Substitutions in a nanobody directed at a TraG family protein from Oscillospiraceae

Target sequence: MLYSILAFGLFMGKGGGGFDGYLAKFMVMSTPQMELSDRIHELEEQIPAIEKYHEFVAYHKKYTSLEGKAKTKYKSDFCYELDEYHKAYKKLIELFPDAHIPKLSKLKTELEKARTDYAQQSAERKALKKEADRLSRLAQQKRDSHRTLARYMENEQAAKRKKGQLE

Starting nanobody, numbered sequentially along the chain: EVQLVESGGGLVQAGGSLGLSCSASGLTFSSYSYGWYRQAPGKQREFVARIYTDGDTKYADTVKGRFTISRDNAKNTVYLQMNSLKPEDTAVYYCSSVSASMTRYWGQGTLVTVSS

The two are predicted to dock like this:
Amino acid sequence: MLYSILAFGLFMGKGGGGFDGYLAKFMVMSTPQMELSDRIHELEEQIPAIEKYHEFVAYHKKYTSLEGKAKTKYKSDFCYELDEYHKAYKKLIELFPDAHIPKLSKLKTELEKARTDYAQQSAERKALKKEADRLSRLAQQKRDSHRTLARYMENEQAAKRKKGQLE
Amino acid sequence: EVQLVESGGGLVQAGGSLGLSCSASGLTFSSYSYGWYRQAPGKQREFVARIYTDGDTKYADTVKGRFTISRDNAKNTVYLQMNSLKPEDTAVYYCSSVSASMTRYWGQGTLVTVSS
């Protein structure tokens, strides 16, 4: 009993290293991780739109340079590509209403960094939760051991009284 | 040189109507999408309405049903018809254009004041 109480006090020590400290850190990290997730989703929308625009803009330029029957035939032959250009053009106007379109390489670099940071933060949050869960289980195990020891001590006292009566 | 010149701004009573025009020069008018933006004192510029090269339109929720954007390719002019005006519509209104190559141009703005 006494050693269990001392061990419990040592495990449940004060400060940010205890169960409450790890849980608090886990909860605080959710806001920065949501911000990274939002930015990642934004970049995942922007990058393909810019790529599609660059892929199809040449078809539009060719079409506008043509006249007469050649223009009509080109539109018929490349209607899919021209439609894809228009979709990308409209999407980019929505995505970048007041700013120029950033360089694709800059956005891709930013996306890779954001994904790396997100993965690192996810691992840190998982470790914090795992440690909080471990400390919670240790506290419960100590309480269970205390109950078991108390029952054991009670049963030994009962057995000694019974043996003393027969002797 | 691409130039966008807004006109039609002025003072109007709440509940009234006002029509804005944006004259475009130095460009192939039909090849551009056009939009109207507005900036109230002390606030950020905000989107009002857009008309795409294919004629499709888009409106900010705050003006939907009250404002109408249109274009006249023969006159190289974009219009914003503003009905049921409110004091909160008071702002400098800017015309904007976007080329096929994603180059954006802005006008200098026209002031709209809606009095209660």
């Amino acid at each position: 009993m006494l050693y269990s109480i001392l061990a419990f006090g040592l495990f449940m020590g004060k400060g940010g290293g205890g169960f409450d400290g790890y849980l608090a850190k886990f909860m605080v990290m959710s806001t920065p991780q949501m911000e990274l997730s939002d930015r990642i989703h934004e970049l995942e929308e922007q990058i393909p739109a810019i790529e599609k625009y660059h892929e199809f803009v040449a078809y539009h330029k060719k079409y506008t340079s043509l006249e007469g029957k050649a223009k009509t035939k080109y539109k018929s032959d490349f209607c899919y590509e021209l439609d894809e250009y228009h979709k990308a053009y409209k999407k980019l106007i929505e995505l970048f209403p007041d700013a120029h379109i950033p360089k694709l390489s800059k956005l891709k670099t930013e996306l890779e960094k954001a994904r790396t940071d997100y993965a690192q933060q996810s691992a840190e949050r998982k470790a914090l939760k795992k440690e909080a869960d471990r400390l919670s289980r240790l506290a419960q195990q100590k309480r269970d051991s205390h109950r078991t020891l108390a029952r054991y001590m009670e049963n030994e006292q009962a057995a000694k009284r019974k043996k003393g009566q027969l002797e | 040189e691409v130039q966008l010149v807004e006109s039609g701004g002025g003072l109007v009573q709440a509940g009234g109507s006002l029509g804005l025009s944006c004259s475009a020069s130095g460009l192939t008018f039909s090849s551009y999408s056009y939009g109207w933006y507005r900036q109230a004192p002390g606030k950020q510029r905000e989107f009002v309405a857009r008309i795409y090269t294919d004629g499709d339109t888009k409106y900010a929720d705050t003006v939907k049903g009250r404002f109408t954007i249109s274009r006249d390719n023969a006159k190289n002019t974009v219009y914003l018809q503003m009905n049921s005006l409110k004091p909160e519509d008071t702002a400098v209104y800017y015309c904007s254009s976007v080329s096929a190559s994603m180059t954006r141009y802005w006008g200098q703005g026209t002031l709209v004041t809606v009095s209660s």

All structures and binding effects reported here were computed rather than measured.

The S33A+S99N+M102F substitutions enhanced predicted affinity for the target. In CDR3, F102 kept the methionine's contacts with target Y53, Y89, L92, I93 and I101 and added A99, suggesting that a ring suited this hydrophobic patch. Binder A33 gave up a side-chain hydrogen bond to target Y89, and N99 remained peripheral. Although individual contributions were unresolved, this mutant became the parent sequence.

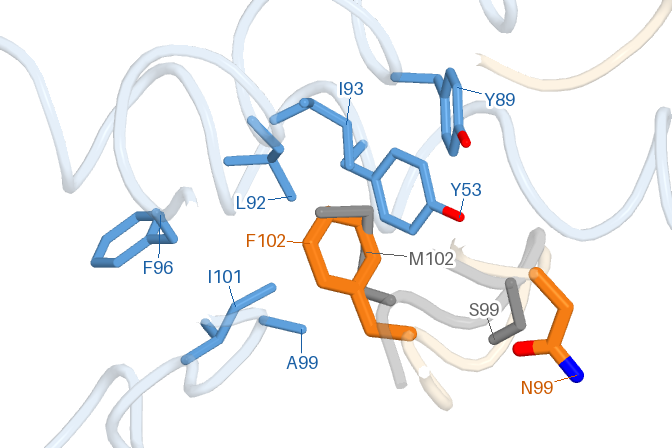
M102F and S99N near target Y53, Y89 and I93, with old side chains gray, new ones orange and target residues blue. The close-ups each come from a single predicted structure, whose polar contacts are dashed; the discussion ignores those that don't recur across predictions.

Predicted affinity following N99S+F102I+R104Y decreased sharply relative to the parent sequence. No reliable complex was obtained. The substitutions removed both the F102 ring and the R104 hydrogen bond to the target P97 backbone, and either loss may have mattered.

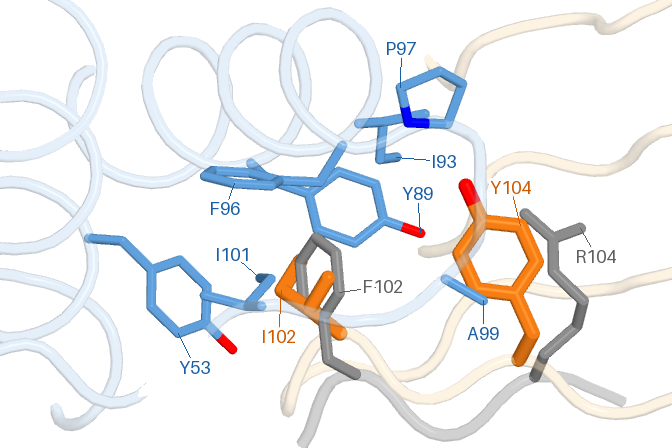
F102I and R104Y near target Y89, I93 and P97.

When the binder took on Y32D, its modelled engagement was impaired. The CDR1 tyrosine had hydrogen-bonded to target H60 and rested against Y89. Aspartate only grazed Y89, probably being too short to bridge the two.

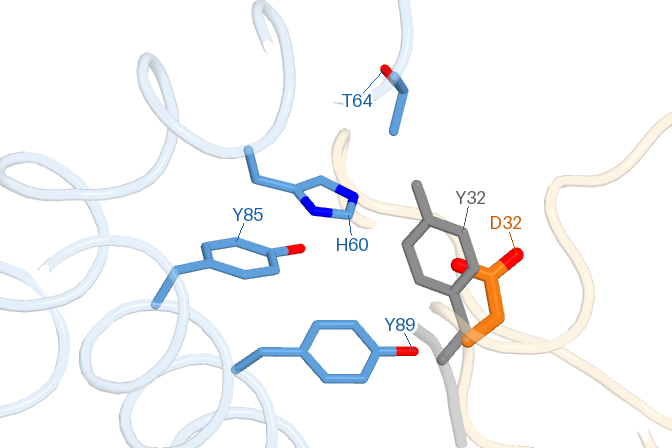
Y32D near target H60 and Y89.

The Y32T+N99R+F102Y substitutions greatly reduced predicted affinity. With no credible pose, the cause was uncertain, but the mutant lacked the binder tyrosine that reached target H60 and added a hydroxyl to the ring facing the hydrophobic patch.

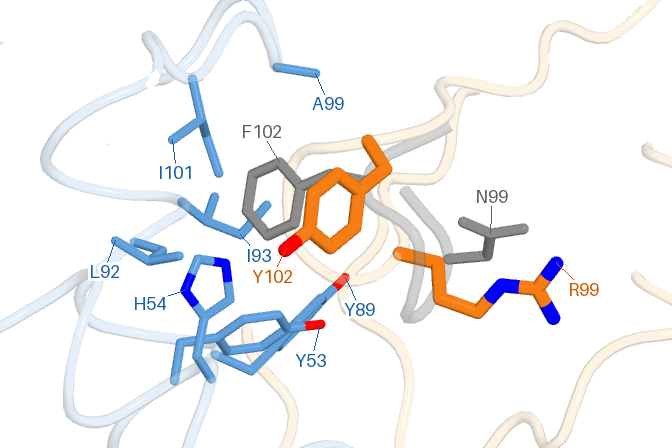
F102Y and N99R, laid onto the earlier pose, near target Y53, Y89 and L92.

Computed affinity following T28G+S97W+A100E was roughly maintained. Binder positions 28 and 97 lost only marginal contacts. E100 kept the backbone hydrogen bond to target Y53 and packed against H60 and K61 without evident net benefit, so the parent sequence was retained.

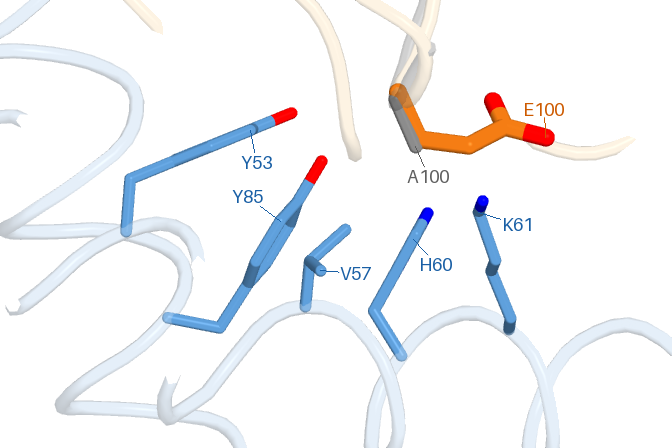
A100E near target Y53, H60 and K61.

With A33Y+D54N+F102I, predicted engagement was impaired. The binder adopted a different pose, with Y33 hydrogen-bonded to target Y59 and I102 against target A58, Y59, K62, Y74 and F78. The salt bridge from binder D54 to target K90 disappeared. Together, the substitutions apparently undermined the original binding mode.

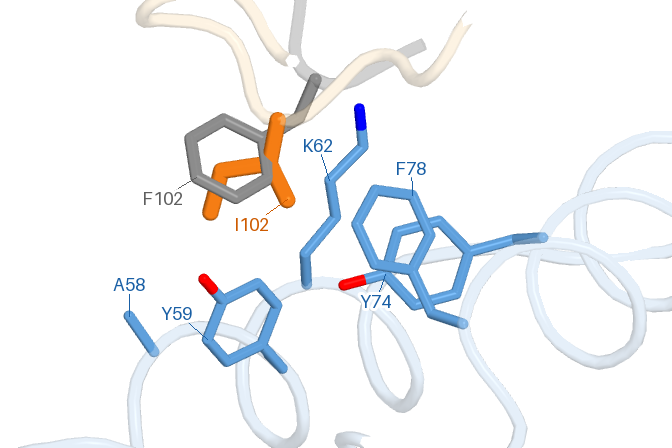
F102I near target Y59, Y74 and F78, with the old binder laid onto the new pose.

The Y32M+Y52W+S101K substitutions markedly reduced predicted affinity. The complex could not be modelled with confidence. In the parent sequence, Y32 and S101 had hydrogen-bonded to target H60 and K61, respectively, while Y52 lay against target K90, I93 and E94. Charge repulsion between binder K101 and target K61 was one possible cause.

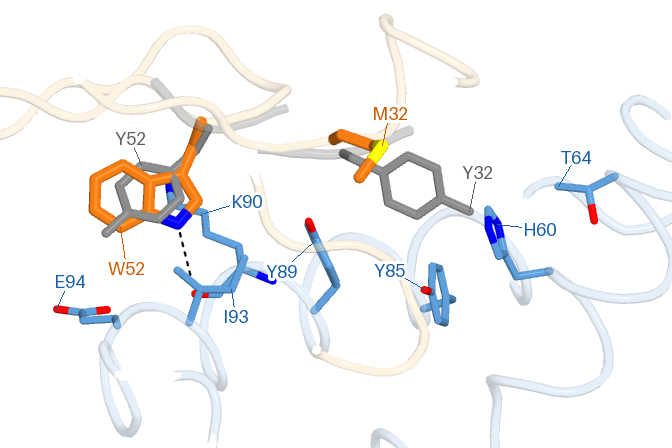
Y52W and Y32M near target H60, Y89, K90 and I93.

Modelled affinity following T53S+A100L+R104A decreased substantially. Binder L100 packed against target H60 and Y89, but S53 left Y89 and A104 could not hydrogen-bond to the target P97 backbone. Binder Y32 also lost its contacts. These losses may have outweighed the leucine packing and a regained salt bridge between binder K58 and target E94.

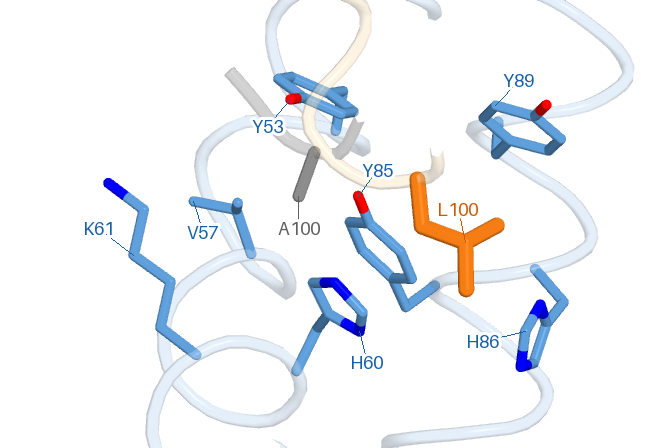
A100L near target H60, Y85 and Y89.

When the binder acquired Y32H+D54T+A100F, its predicted engagement was severely impaired. No dependable pose emerged. Loss of the binder Y32 contacts, loss of the charge paired with target K90, or crowding by a rigid ring at binder position 100 could each have contributed.

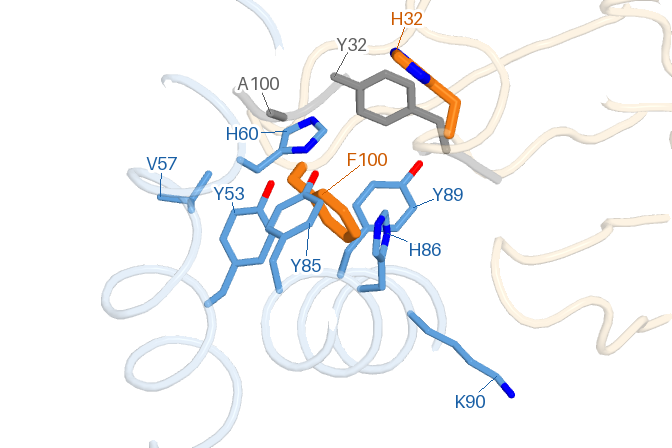
A100F and Y32H, laid onto the earlier pose, near target H60, Y85 and Y89.

The R50Y substitution strongly reduced computed affinity. Tyrosine at this CDR2 position packed against target I93 as arginine had, and only the packing of binder D56 against target K90 was lost. The contacts did not explain so large an effect.

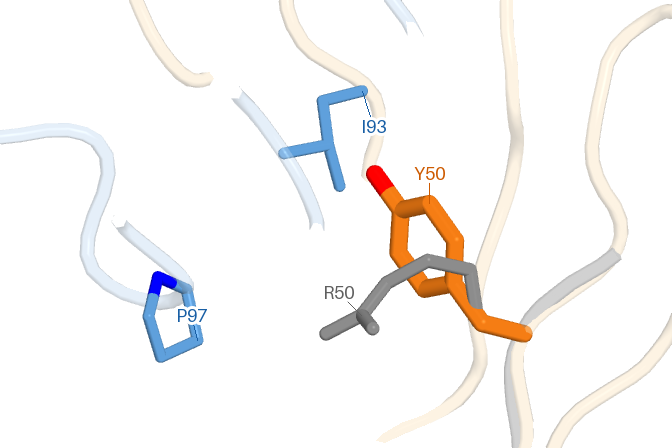
R50Y near target I93 and P97.

Predicted affinity following T57I+A100M+S101D increased relative to the parent sequence. In a shifted pose, binder M100 lay among target H60, Y85, H86 and Y89, where a long, flexible, nonpolar chain plausibly fitted well, and its backbone hydrogen-bonded to Y85. Binder D101 hydrogen-bonded to target H60, whereas serine had engaged K61, and I57 made no stable contact. Binder K58 regained its salt bridge to target E94, while Y32 lost its contacts. No substitution could be credited alone, and all three entered the new parent sequence.

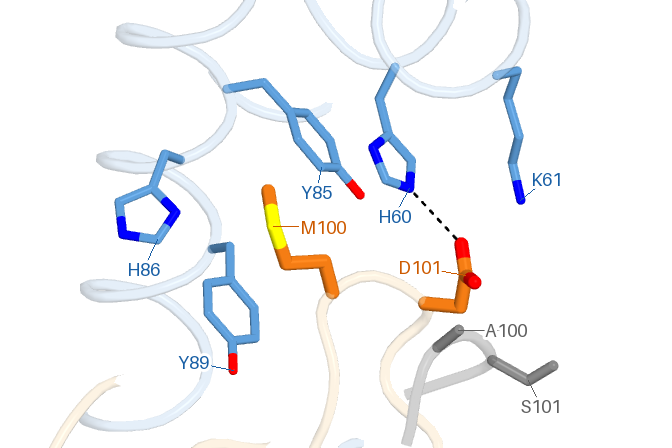
A100M and S101D near target H60, Y85, H86 and Y89, with the old binder laid onto the new pose.

With F102Y alone, modelled engagement was drastically impaired. One added hydroxyl left the binder without a reliable pose. The largely nonpolar site formed by target Y53, Y89, L92, I93 and I101 probably lacked room or a hydrogen-bonding partner for it, which could also account for the earlier Y102 mutant.

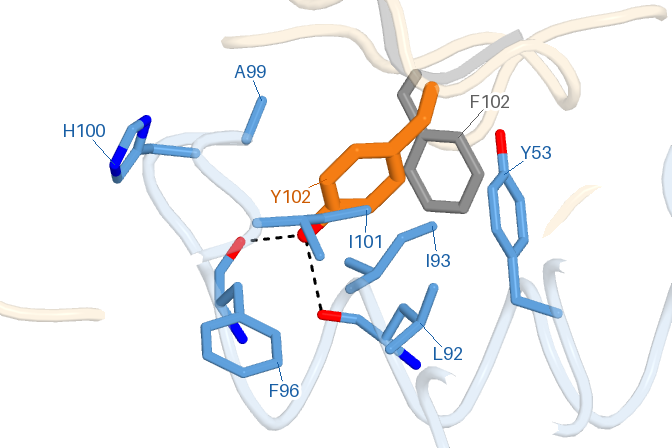
F102Y near target Y53, L92, I93 and I101.

The D54N+N99S+D101A substitutions greatly reduced predicted affinity. Again, no convincing complex formed. Because binder N99 had made little contact, the likelier cause was removal of the two carboxylates, which had engaged target K90 and H60.

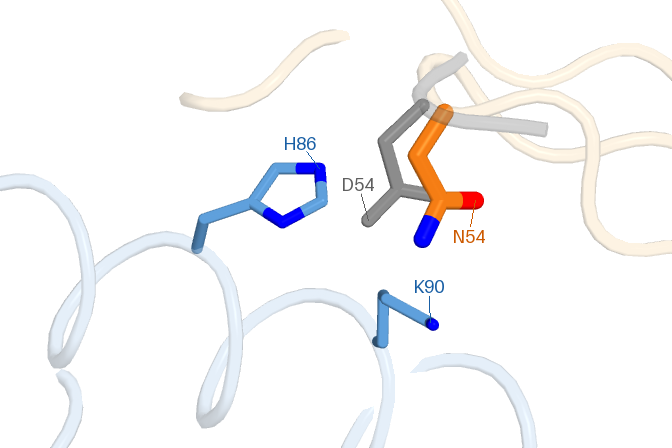
D54N near target H86 and K90.

Computed affinity following D54G+V98I+R104L decreased. Binder G54 could not pair with target K90, I98 packed against target A99 instead of I93, and L104 touched only target D98. As the pose shifted, binder K58 and M100 lost their interactions with target E94 and Y85, respectively, so the penalty may have had several sources.

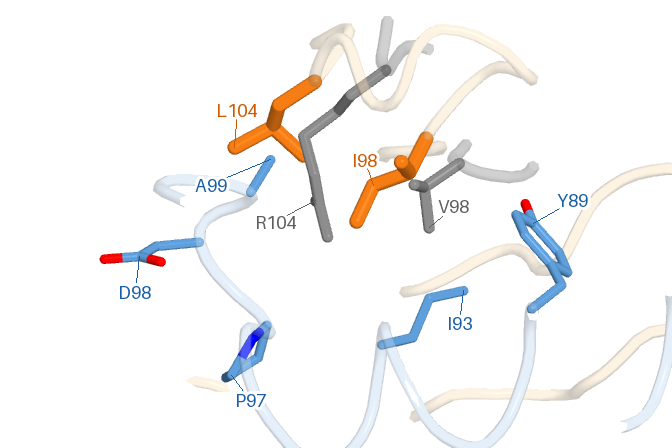
R104L and V98I near target I93, D98 and A99, with the old binder laid onto the new pose.

When the binder took on T53L, its predicted engagement was essentially preserved. Leucine packed against target Y89, which threonine had only brushed, but this contact apparently added little and the substitution was not kept.

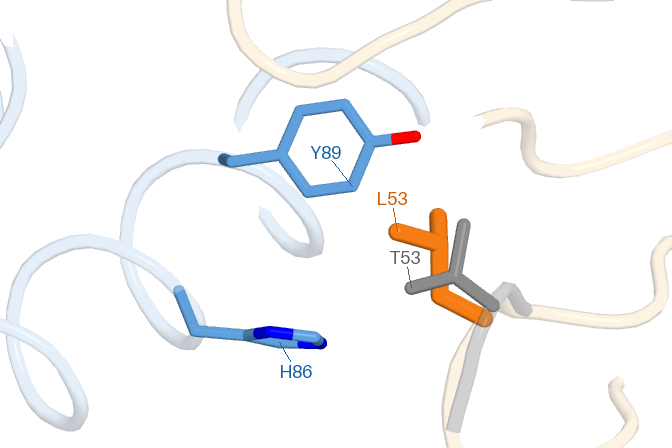
T53L near target H86 and Y89.

The R104N substitution enhanced predicted affinity and was retained. Asparagine gave up the hydrogen bond to the target P97 backbone but stayed against D98 and A99. Binder Y37 now packed against target P97, R45 formed a salt bridge with target D98, and F102 reached target A99. The shorter side chain may have let the framework approach this loop, although shortness alone had not rescued the mutants containing A104 or L104.

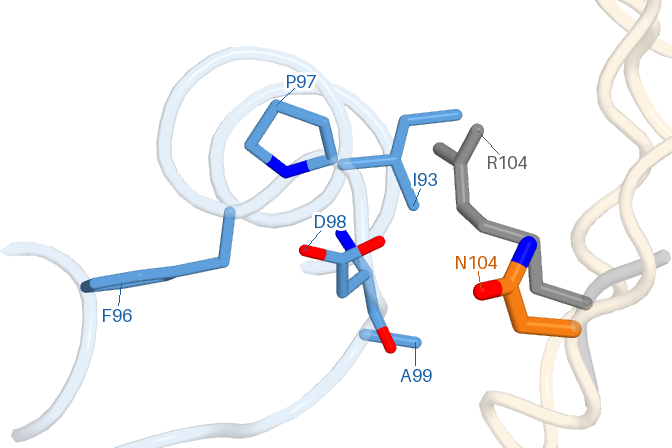
R104N near target P97, D98 and A99.

The best design carried S33A+T57I+S99N+A100M+S101D+M102F+R104N. It was predicted to bind far better than the starting nanobody, with a confidently modelled interface.

Its sequence was: EVQLVESGGGLVQAGGSLGLSCSASGLTFSSYAYGWYRQAPGKQREFVARIYTDGDIKYADTVKGRFTISRDNAKNTVYLQMNSLKPEDTAVYYCSSVNMDFTNYWGQGTLVTVSS

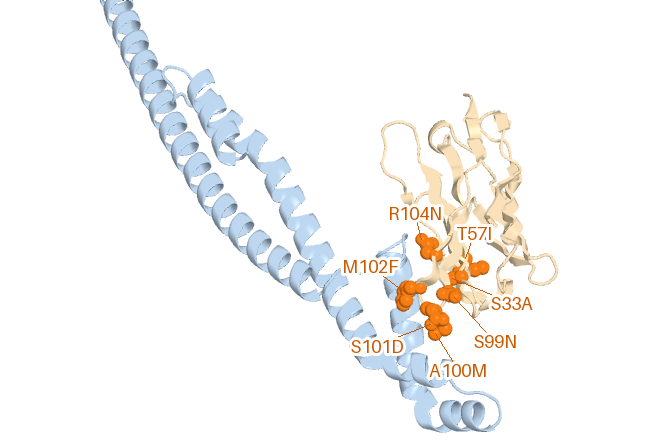
The final complex, with the target pale blue, the binder pale orange and side chains differing from the start as orange spheres.

Overall, the predictions favored a nonpolar CDR3 core, with F102 in the patch around target Y53, Y89, L92 and I93, V98 against target I93, and flexible M100 among target H60, Y85, H86 and Y89. Polar partners surrounded it: binder D101 for target H60, D54 and D56 for target K90, and K58 for target E94. Binder R50 and Y52 covered target I93, while a compact, polar N104 accompanied packing of framework Y37 and W106 against target P97 and pairing of R45 with target D98. The predictions disfavored tyrosine at binder positions 50 and 102, and aspartate at 32 while Y32 reached target H60. Every mutant containing I102 or lacking D54 also fared worse, although neither change was tested alone.